# Reading the interface between a minibinder and a TetR regulator

Our starting design is a helical minibinder of 70 residues that lays its third helix against a largely helical face of the target, a TetR family transcriptional regulator from Hyphomicrobiales. Every structure and every shift in binding here comes from computation, not experiment.

Target: MGRHSLRERFIESGVMTLHQRGFFGVGVREICAEANAPQGSFINHFGSKEAFAVAVLDRYFERTEAIIAATLGDDTRTAMDRLTAYFDVITDALAGAGWRHGCMISNMSLEAAEHSDLIRGRLEQIFASLTQHFSAGIRAAQAAGSVRADLDPDELADVLLSSWHGAMLRMKVERSSKAIDRFKRVMLSTLLIPPASEPAPNPGHA

Starting design: SLIEEVKEIIEEMKENGPSPERIKKLARLGRKFLKAYEAGESPEYYTPEAFILAEKILIMFQNLGISPYD

Predicted complex (target, then binder):
Amino acid sequence: MGRHSLRERFIESGVMTLHQRGFFGVGVREICAEANAPQGSFINHFGSKEAFAVAVLDRYFERTEAIIAATLGDDTRTAMDRLTAYFDVITDALAGAGWRHGCMISNMSLEAAEHSDLIRGRLEQIFASLTQHFSAGIRAAQAAGSVRADLDPDELADVLLSSWHGAMLRMKVERSSKAIDRFKRVMLSTLLIPPASEPAPNPGHA
Amino acid sequence: SLIEEVKEIIEEMKENGPSPERIKKLARLGRKFLKAYEAGESPEYYTPEAFILAEKILIMFQNLGISPYD
């Protein structure tokens, strides 16, 4: 049985409230009320609202890593299908939720990076980790011949993820799937695909 | 089954959008599912499909402002 410590209740509250209302849109009092917790205990557990936001980002990213493991880590899929599965799982949930709020990582980047070196530093680490996961997935797809092999996989991962986060930013403004549909069509079905004039890099394995 | 009921409300919400009634139904069924999932109530909760479903529920809850454990 999982213990729901007071610290854990704060973090669970923050994952919801910071995602919904942003770092500046919710105060410590509101965080404590949502967690059913005394205000004095917040400072004891986190020391600052910025340190709390970092803990919340870590929890949000743990869920992202769980999705990565279930999709990019699914060896029963082709390498290209692993990449598309990640985006499809998240798109399904966003559709069911009405195309709102998007990604806490990108939202916090826009809101807090100019105002907190602590939050900015953790976001930088999270982006590097995302790039590493997707670069590994892209390398596997390049070796299988389903992704173009003439471009650096780290750079492809960065562009793919930046485009994805931008699509979710547009999605939350437009309240529709259009930006996500365009991302999937242009990035996944076109720009990642090997150029017609270039052979696949892994001809020795079918 | 509870898994099938959750899948059905998610699909209905994907096709028709969230509404106050669909959000209430998702909250009730999703919390029940997450509780059963965390408890490991039966073999069906130890599958990759149940894992992905739990993550979808958590993403939807987060975007809809639903607490997963109330």
């Amino acid at each position: 049985m999982g213990r729901h410590s007071l610290r854990e209740r704060f973090i669970e509250s923050g994952v919801m409230t910071l995602h919904q209302r942003g770092f500046f849109g919710v105060g410590v009092r509101e965080i404590c009320a949502e967690a059913n917790a005394p205000q004095g205990s917040f400072i004891n557990h986190f020391g600052s609202k910025e340190a709390f936001a970092v803990a919340v980002l870590d929890r949000y990213f743990e869920r992202t890593e769980a999705i990565i493991a279930a999709t990019l880590g699914d060896d029963t899929r082709t390498a290209m299908d692993r990449l598309t599965a990640y985006f499809d799982v998240i798109t399904d949930a966003l559709a069911g939720a009405g195309w709102r709020h998007g990604c806490m990582i990108s939202n916090m980047s826009l809101e807090a990076a100019e105002h907190s070196d602590l939050i900015r530093g953790r976001l930088e680490q999270i982006f590097a980790s995302l790039t590493q996961h997707f670069s590994a997935g892209i390398r596997a797809a390049q070796a299988a011949g389903s992704v173009r092999a003439d471009l650096d996989p780290d750079e492809l991962a960065d562009v793919l993820l930046s485009s994805w986060h931008g699509a979710m930013l547009r999605m939350k403004v437009e309240r529709s799937s259009k930006a996500i549909d365009r991302f999937k069509r242009v990035m996944l079905s076109t720009l990642l695909i090997p150029p017609a004039s270039e052979p696949a890099p892994n001809p020795g394995h079918a | 089954s509870l898994i099938e009921e959750v899948k059905e409300i998610i699909e209905e919400m994907k096709e028709n959008g969230p509404s106050p009634e669909r959000i209430k139904k998702l909250a009730r069924l999703g919390r029940k599912f997450l509780k059963a999932y965390e408890a490991g109530e039966s073999p069906e909760y130890y599958t990759p499909e149940a894992f992905i479903l739990a993550e979808k529920i958590l993403i939807m809850f987060q975007n809809l402002g639903i607490s997963p454990y109330d």

Along binder helix 3, Phe51, Ile52, Ile59, Met60 and Leu64 cover a nonpolar stretch of the target that includes Ala66, Ile67, Ala70, Val89, Ala93, Gly96 and Ala97. The binder's Lys14 and Lys56 form salt bridges with target Asp92, while its Gln62 and Asn63 hydrogen-bond to a polar patch around target Gln20. Binder Met13 and Pro18 rest against target residues 96 to 98. This design is our first lead.

## Glu55 to Gln, Gln62 to Asp and Tyr69 to Phe

What happens if we move a negative charge from binder position 55 to 62 and remove the hydroxyl at 69?

Result: Computed binding goes up, and this design becomes the current lead. Asp62 gives up several of glutamine's contacts but forms a salt bridge with target Arg63. Gln55 stays against target Ile67, Phe69 touches target His4 as well as Glu12, and binder Asn63 gains a hydrogen bond to the backbone of target Gly102. With three mutations together, we cannot credit any one.

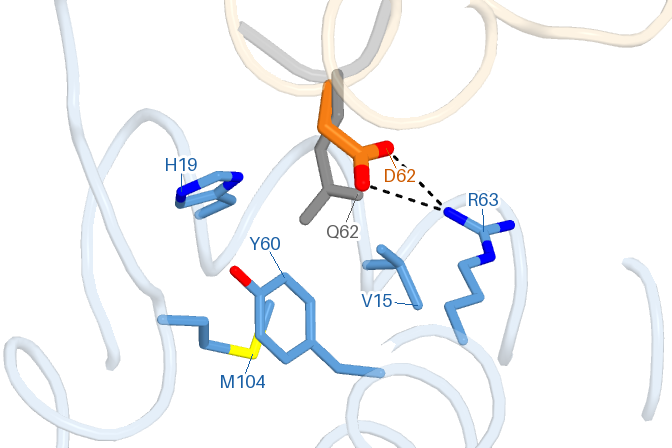
Gln62 to Asp near target Val15, His19, Tyr60 and Arg63, with the old side chain gray, the new one orange and target residues blue. Throughout, dashed lines are the polar contacts of just the one model drawn; only those that persist from model to model count as bonds in the text.

## Ile52 to Glu

How does a carboxylate fare in place of this branched hydrocarbon on helix 3?

Result: The design is expected to be a weaker binder, so Ile52 stays. Isoleucine touches target Ala70 and Val89; glutamate keeps Val89, loses Ala70 and pairs with target Arg77. The new salt bridge probably fails to repay the lost packing and the cost of putting a charge beside nonpolar surface.

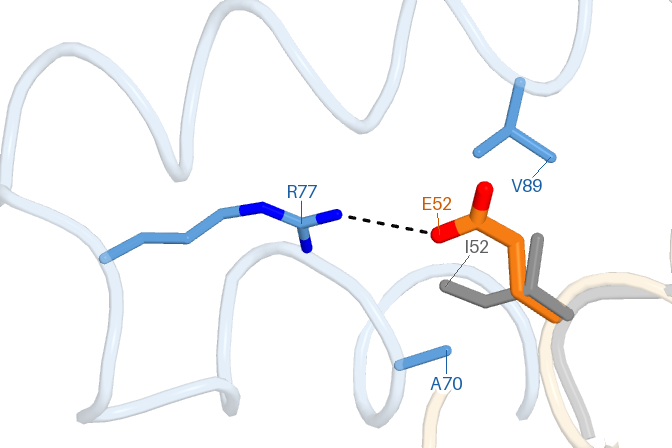
Ile52 to Glu beside target Ala70, Arg77 and Val89.

## Met60 to Phe

Both side chains are hydrophobic, so does the choice matter at this point on helix 3?

Result: Computed binding drops sharply, and we keep Met60. Methionine lies against target Ala93 and Gly96, whereas the mutant cannot be placed reliably on the target. Such small target residues let a helix approach closely, which may leave room for a flexible chain but not a rigid ring.

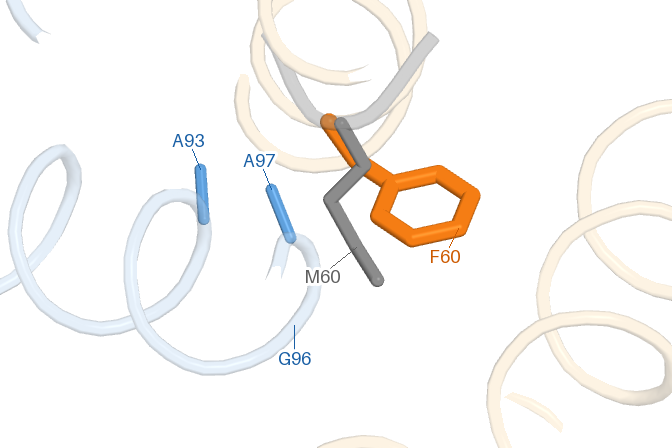
Met60 to Phe with target Ala93, Gly96 and Ala97.

## Pro48 to Lys and Asn63 to Gln

Suppose helix 3 gains a positive charge near one end and a longer amide near the other. What follows?

Result: This is expected to be a stronger binder, and both mutations enter the current lead. Pro48 has no steady partner, but Lys48 forms a salt bridge with target Asp74, despite the like charge of target Arg77 nearby. Gln63 preserves the hydrogen bonds to target Gln20 and Gly102 and adds packing against Leu94 and Ala97. Either mutation, or both, could supply the gain.

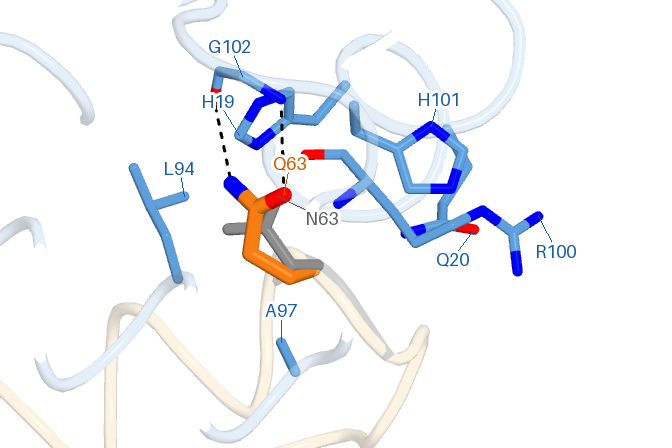
Asn63 to Gln among target His19, Gln20, Leu94, Ala97 and Gly102.

## Phe51 to Leu

What do you expect when an aromatic ring on helix 3 gives way to a smaller aliphatic group?

Result: Computed binding rises, and Leu51 joins the current lead. Phenylalanine touches target Ala66 and Ala70, while leucine touches only Ala66, so the contacts alone do not explain the gain. Perhaps the smaller side chain lets the helix settle more comfortably against these alanines.

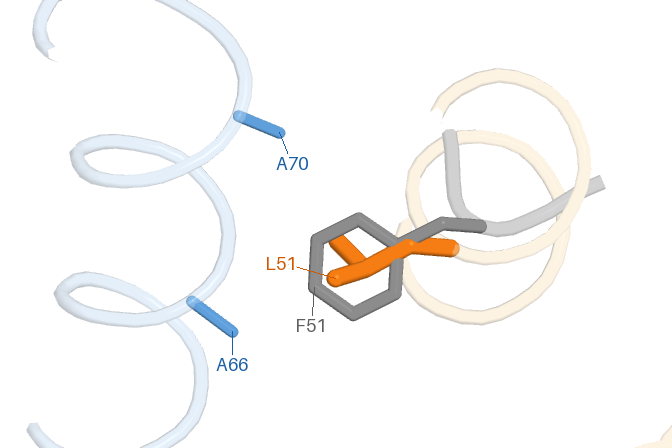
Phe51 to Leu opposite target Ala66 and Ala70.

## Gly40 to Lys

Does it matter if a glycine in a binder loop acquires a long, charged side chain?

Result: Computed binding is essentially unchanged, and the current lead keeps Gly40. Neither residue makes a lasting contact with the target, which plausibly accounts for the indifference.

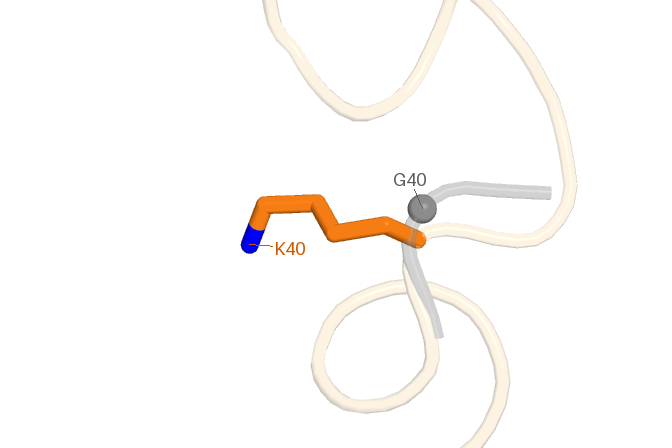
Gly40 to Lys, with no target residue close enough to draw.

## Lys48 to Tyr and Leu64 to Phe

What comes of placing an aromatic ring toward each end of helix 3?

Result: The design is expected to be a much weaker binder and is set aside. In the current lead, Lys48 pairs with target Asp74 and Leu64 rests on target Ala97; the mutant has no dependable bound arrangement to inspect. Removing the charge pair and crowding the alanine are both reasonable suspects, and this design cannot separate them.

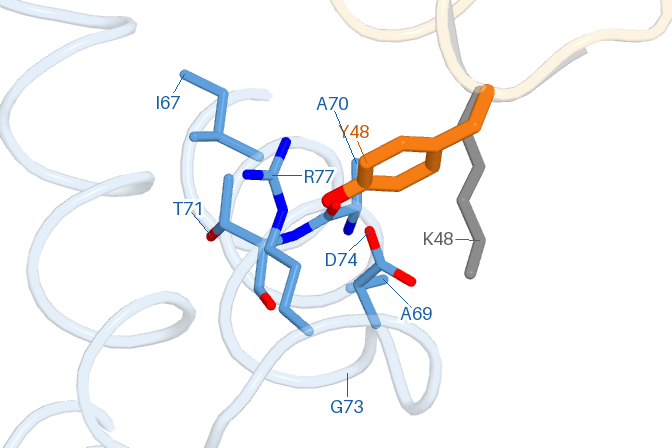
Lys48 to Tyr, overlaid on the earlier design's pose, near target Ala70, Asp74 and Arg77.

## Leu51 to Lys and Leu64 to Tyr

Now two leucines on helix 3 become an amine and a phenol. Which way does the prediction move?

Result: Computed binding goes far down, so both leucines stay. Leu51 sits against target Ala66, but Lys51 only grazes Ala66 and Ala70. Tyr64 keeps the contact with target Ala97 and hydrogen-bonds to the backbone of Gly96, Ala97 and Gly98. Meanwhile, binder Met13 and Pro18 lose their hold on that same segment, and binder Glu11 comes near the like-charged target Asp92. The tyrosine may win its bonds by displacing its neighbours, though the lysine could also be responsible for the drop.

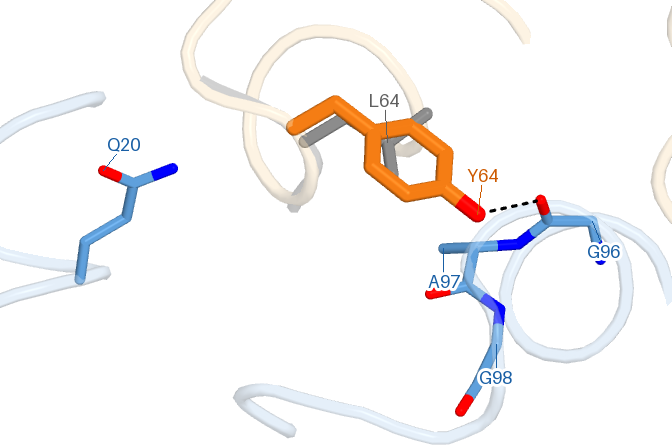
Leu64 to Tyr with target Gln20, Gly96, Ala97 and Gly98.

## Pro18 to Leu, Gln55 to Leu and Pro68 to Val

What if two loop prolines and a helix 3 amide all become branched hydrocarbons?

Result: Computed binding holds about level, and none of the three is carried forward here. Leu18 meets target Ala97 and Gly98, and Leu55 meets target Ala66 and Ile67, just as their predecessors do. Val68 loses proline's faint touch on target Glu12. Elsewhere, binder Leu51 and Ile52 shed some packing, and binder Gln63 trades a hydrogen bond to target His19 for one to the backbone of His101. The extra hydrocarbon seems to bring no net benefit.

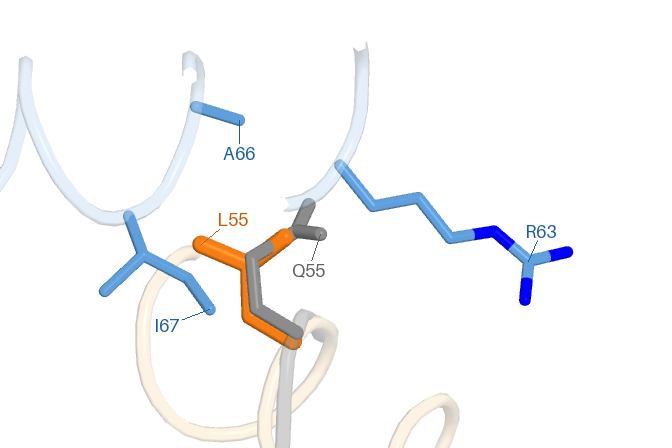
Gln55 to Leu beside target Arg63, Ala66 and Ile67.

## Met13 to Arg, Asp62 to Glu and Gln63 to Tyr

How does the interface respond to three larger side chains, one on helix 1 and two on helix 3?

Result: We expect a far weaker binder, and the current lead stands. Arg13 adds a hydrogen bond to the backbone of target Gly96, Glu62 touches target Val15 and pairs with Arg63, and Tyr63 extends its packing to target His19 and His101. However, glutamine's hydrogen bond to His19 disappears, binder Pro18 leaves target Ala97 and Gly98, and binder Leu51 leaves target Ala66. The added bulk may disturb the fit beyond the mutated sites.

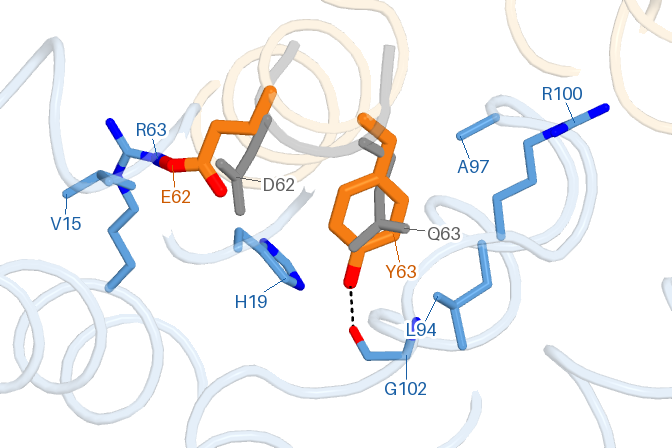
Gln63 to Tyr and Asp62 to Glu among target Val15, His19, Arg63, Leu94 and Ala97.

## Tyr46 to Glu, Gln63 to Asn and Pro68 to Val

Binder position 63 returns to its original amide, alongside two loop mutations. What is your guess?

Result: Computed binding goes up, and all three mutations pass into the current lead. Asn63 keeps the hydrogen bonds to target Gln20 and Gly102, but loses the one to His19 and the packing against Leu94 and Ala97. Binder position 46 has no steady target contact before or after, and position 68 only brushes target Glu12. These contacts leave the improvement unexplained.

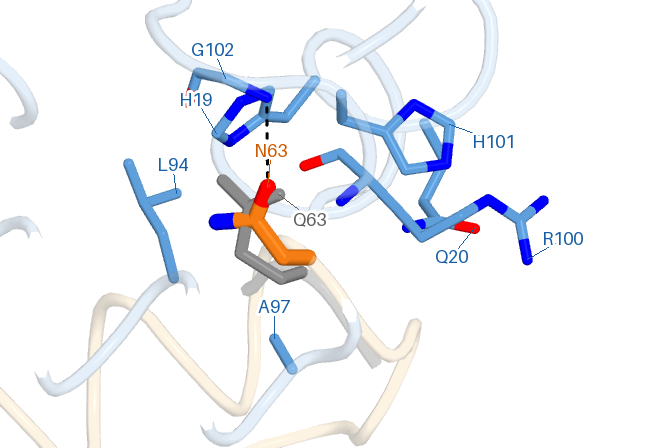
Gln63 to Asn near target His19, Gln20, Leu94, Ala97 and Gly102.

## Ile59 to Ser and Ile66 to Lys

What happens when two isoleucines, one in helix 3 and one in the following loop, turn polar?

Result: Computed binding falls steeply, and neither mutation is kept. The mutant finds no trustworthy placement on the target. In the current lead, Ile59 nestles against target Ile90 and Ala93, while Ile66 hardly reaches target Met16. Losing the hydrophobic contact at 59 is therefore the likelier cause, although it is not tested alone.

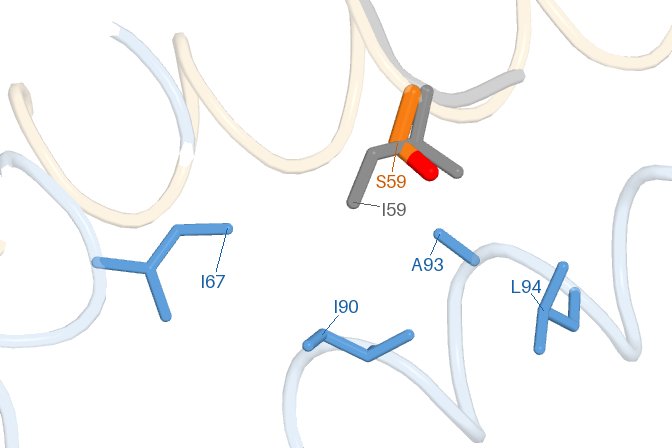
Ile59 to Ser, overlaid on the earlier design's pose, with target Ile67, Ile90, Ala93 and Leu94.

## Leu51 to Met

How does an unbranched side chain of similar volume compare with leucine here?

Result: The design is expected to bind about as well as the current lead, which retains Leu51. The contact shifts from target Ala66 to Ala70. Binder Lys14 also touches target Ala95, and binder Glu38 hydrogen-bonds to the backbone of target Gly2. A medium-sized nonpolar residue seems to serve against either alanine.

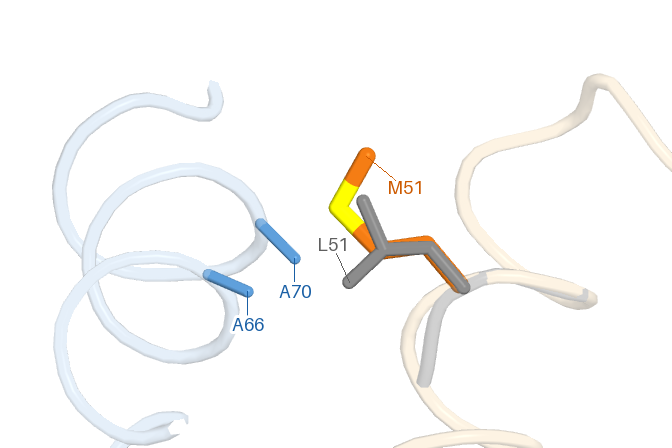
Leu51 to Met facing target Ala66 and Ala70.

## Leu51 to Trp

And what if the same position carries a broad indole ring?

Result: Computed binding goes down by a wide margin, so Leu51 stays. Tryptophan reaches target Ala69 and Ala70 as well as Ala66, yet the wider coverage does not help. Since leucine outperforms both phenylalanine and tryptophan, and methionine matches it, we can infer that bulky rings fit this surface poorly.

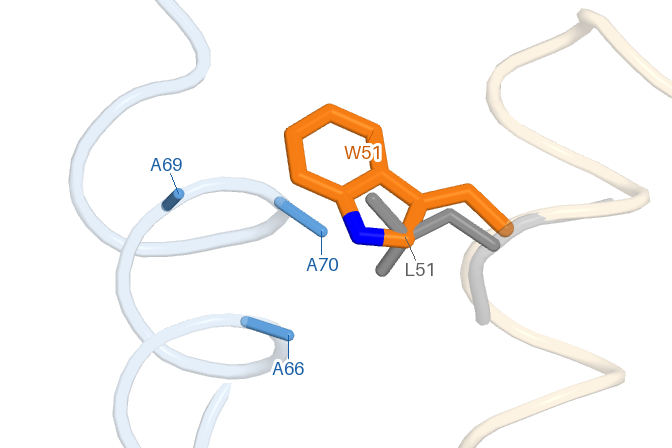
Leu51 to Trp against target Ala66, Ala69 and Ala70.

## Asp62 to Asn

What follows if this helix 3 residue keeps its shape but loses its charge?

Result: There is no appreciable change in computed binding, and Asp62 remains. Asparagine still lies against target His19 and bonds through its backbone to target Gln20, but the salt bridge to target Arg63 is gone. That charge pair apparently adds little, perhaps because it only offsets the cost of drawing the charges out of water.

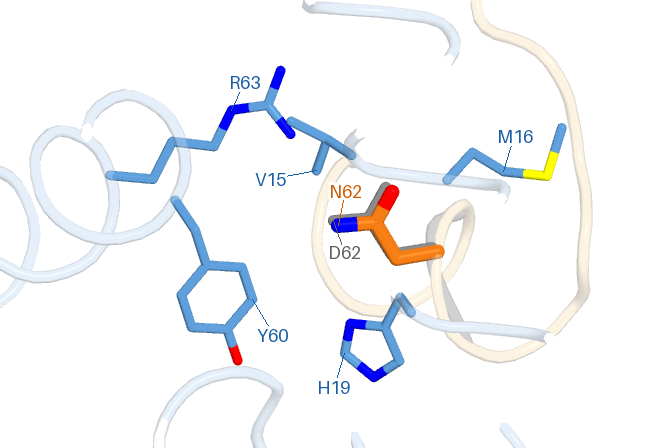
Asp62 to Asn with target Val15, Met16, His19, Tyr60 and Arg63.

## Phe69 to Tyr

Does restoring the hydroxyl on the binder's tail make a difference?

Result: Computed binding stays about where it is, and the current lead keeps Phe69. Both rings lie against target His4, Arg9 and Glu12, suggesting that the hydroxyl matters little.

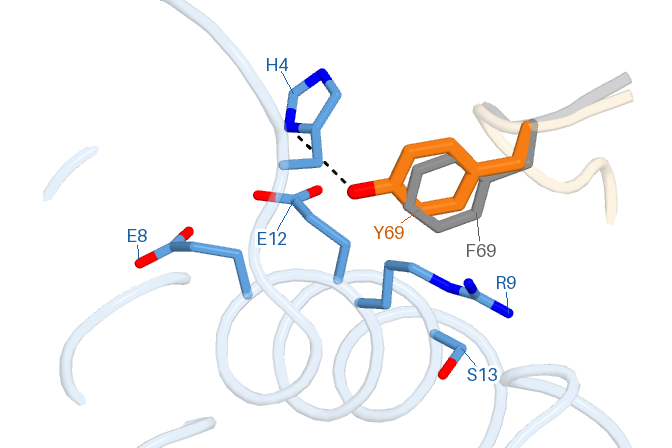
Phe69 to Tyr beside target His4, Arg9 and Glu12.

## What does this target want from a binder?

The best design overall is the one produced by Tyr46 to Glu, Gln63 to Asn and Pro68 to Val. It also carries Pro48 to Lys, Phe51 to Leu, Glu55 to Gln, Gln62 to Asp and Tyr69 to Phe. It is expected to be a much stronger binder than the starting design, and its interface is predicted with confidence.

Final design: SLIEEVKEIIEEMKENGPSPERIKKLARLGRKFLKAYEAGESPEYETKEALILAQKILIMFDNLGISVFD

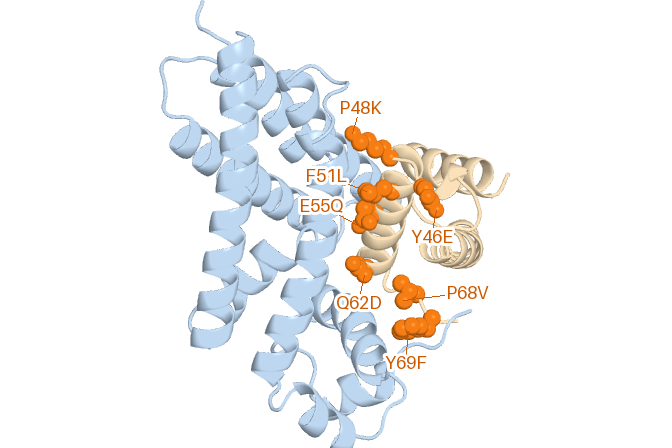
The whole final complex, with the target pale blue, the binder pale orange and side chains that differ from the start as orange spheres.

The predictions favor a helix 3 with medium-sized nonpolar side chains facing the target's alanine-rich surface. Binder Leu51 meets target Ala66, Ile52 meets Ala70 and Val89, Ile59 meets Ile90 and Ala93, Met60 meets Ala93 and Gly96, and Leu64 meets Ala97. Single mutations support this reading at 51, where methionine also serves, and at 52 and 60. For 59 and 64, the evidence comes only from combined mutations.

Around that core, the favored design pairs binder Lys14 and Lys56 with target Asp92, and binder Lys48 with target Asp74. Short polar residues suit the patch near target Gln20: Asp or Asn at binder position 62, and an amide at 63. The binder's tail accepts Phe or Tyr at 69.

The predictions argue against aromatic bulk at binder positions 51 and 60 and a negative charge at 52, and more tentatively against rings at 64 or a small polar residue at 59. They also disfavor combinations that gain local hydrogen bonds while lifting binder Met13 or Pro18 off target residues 96 to 98.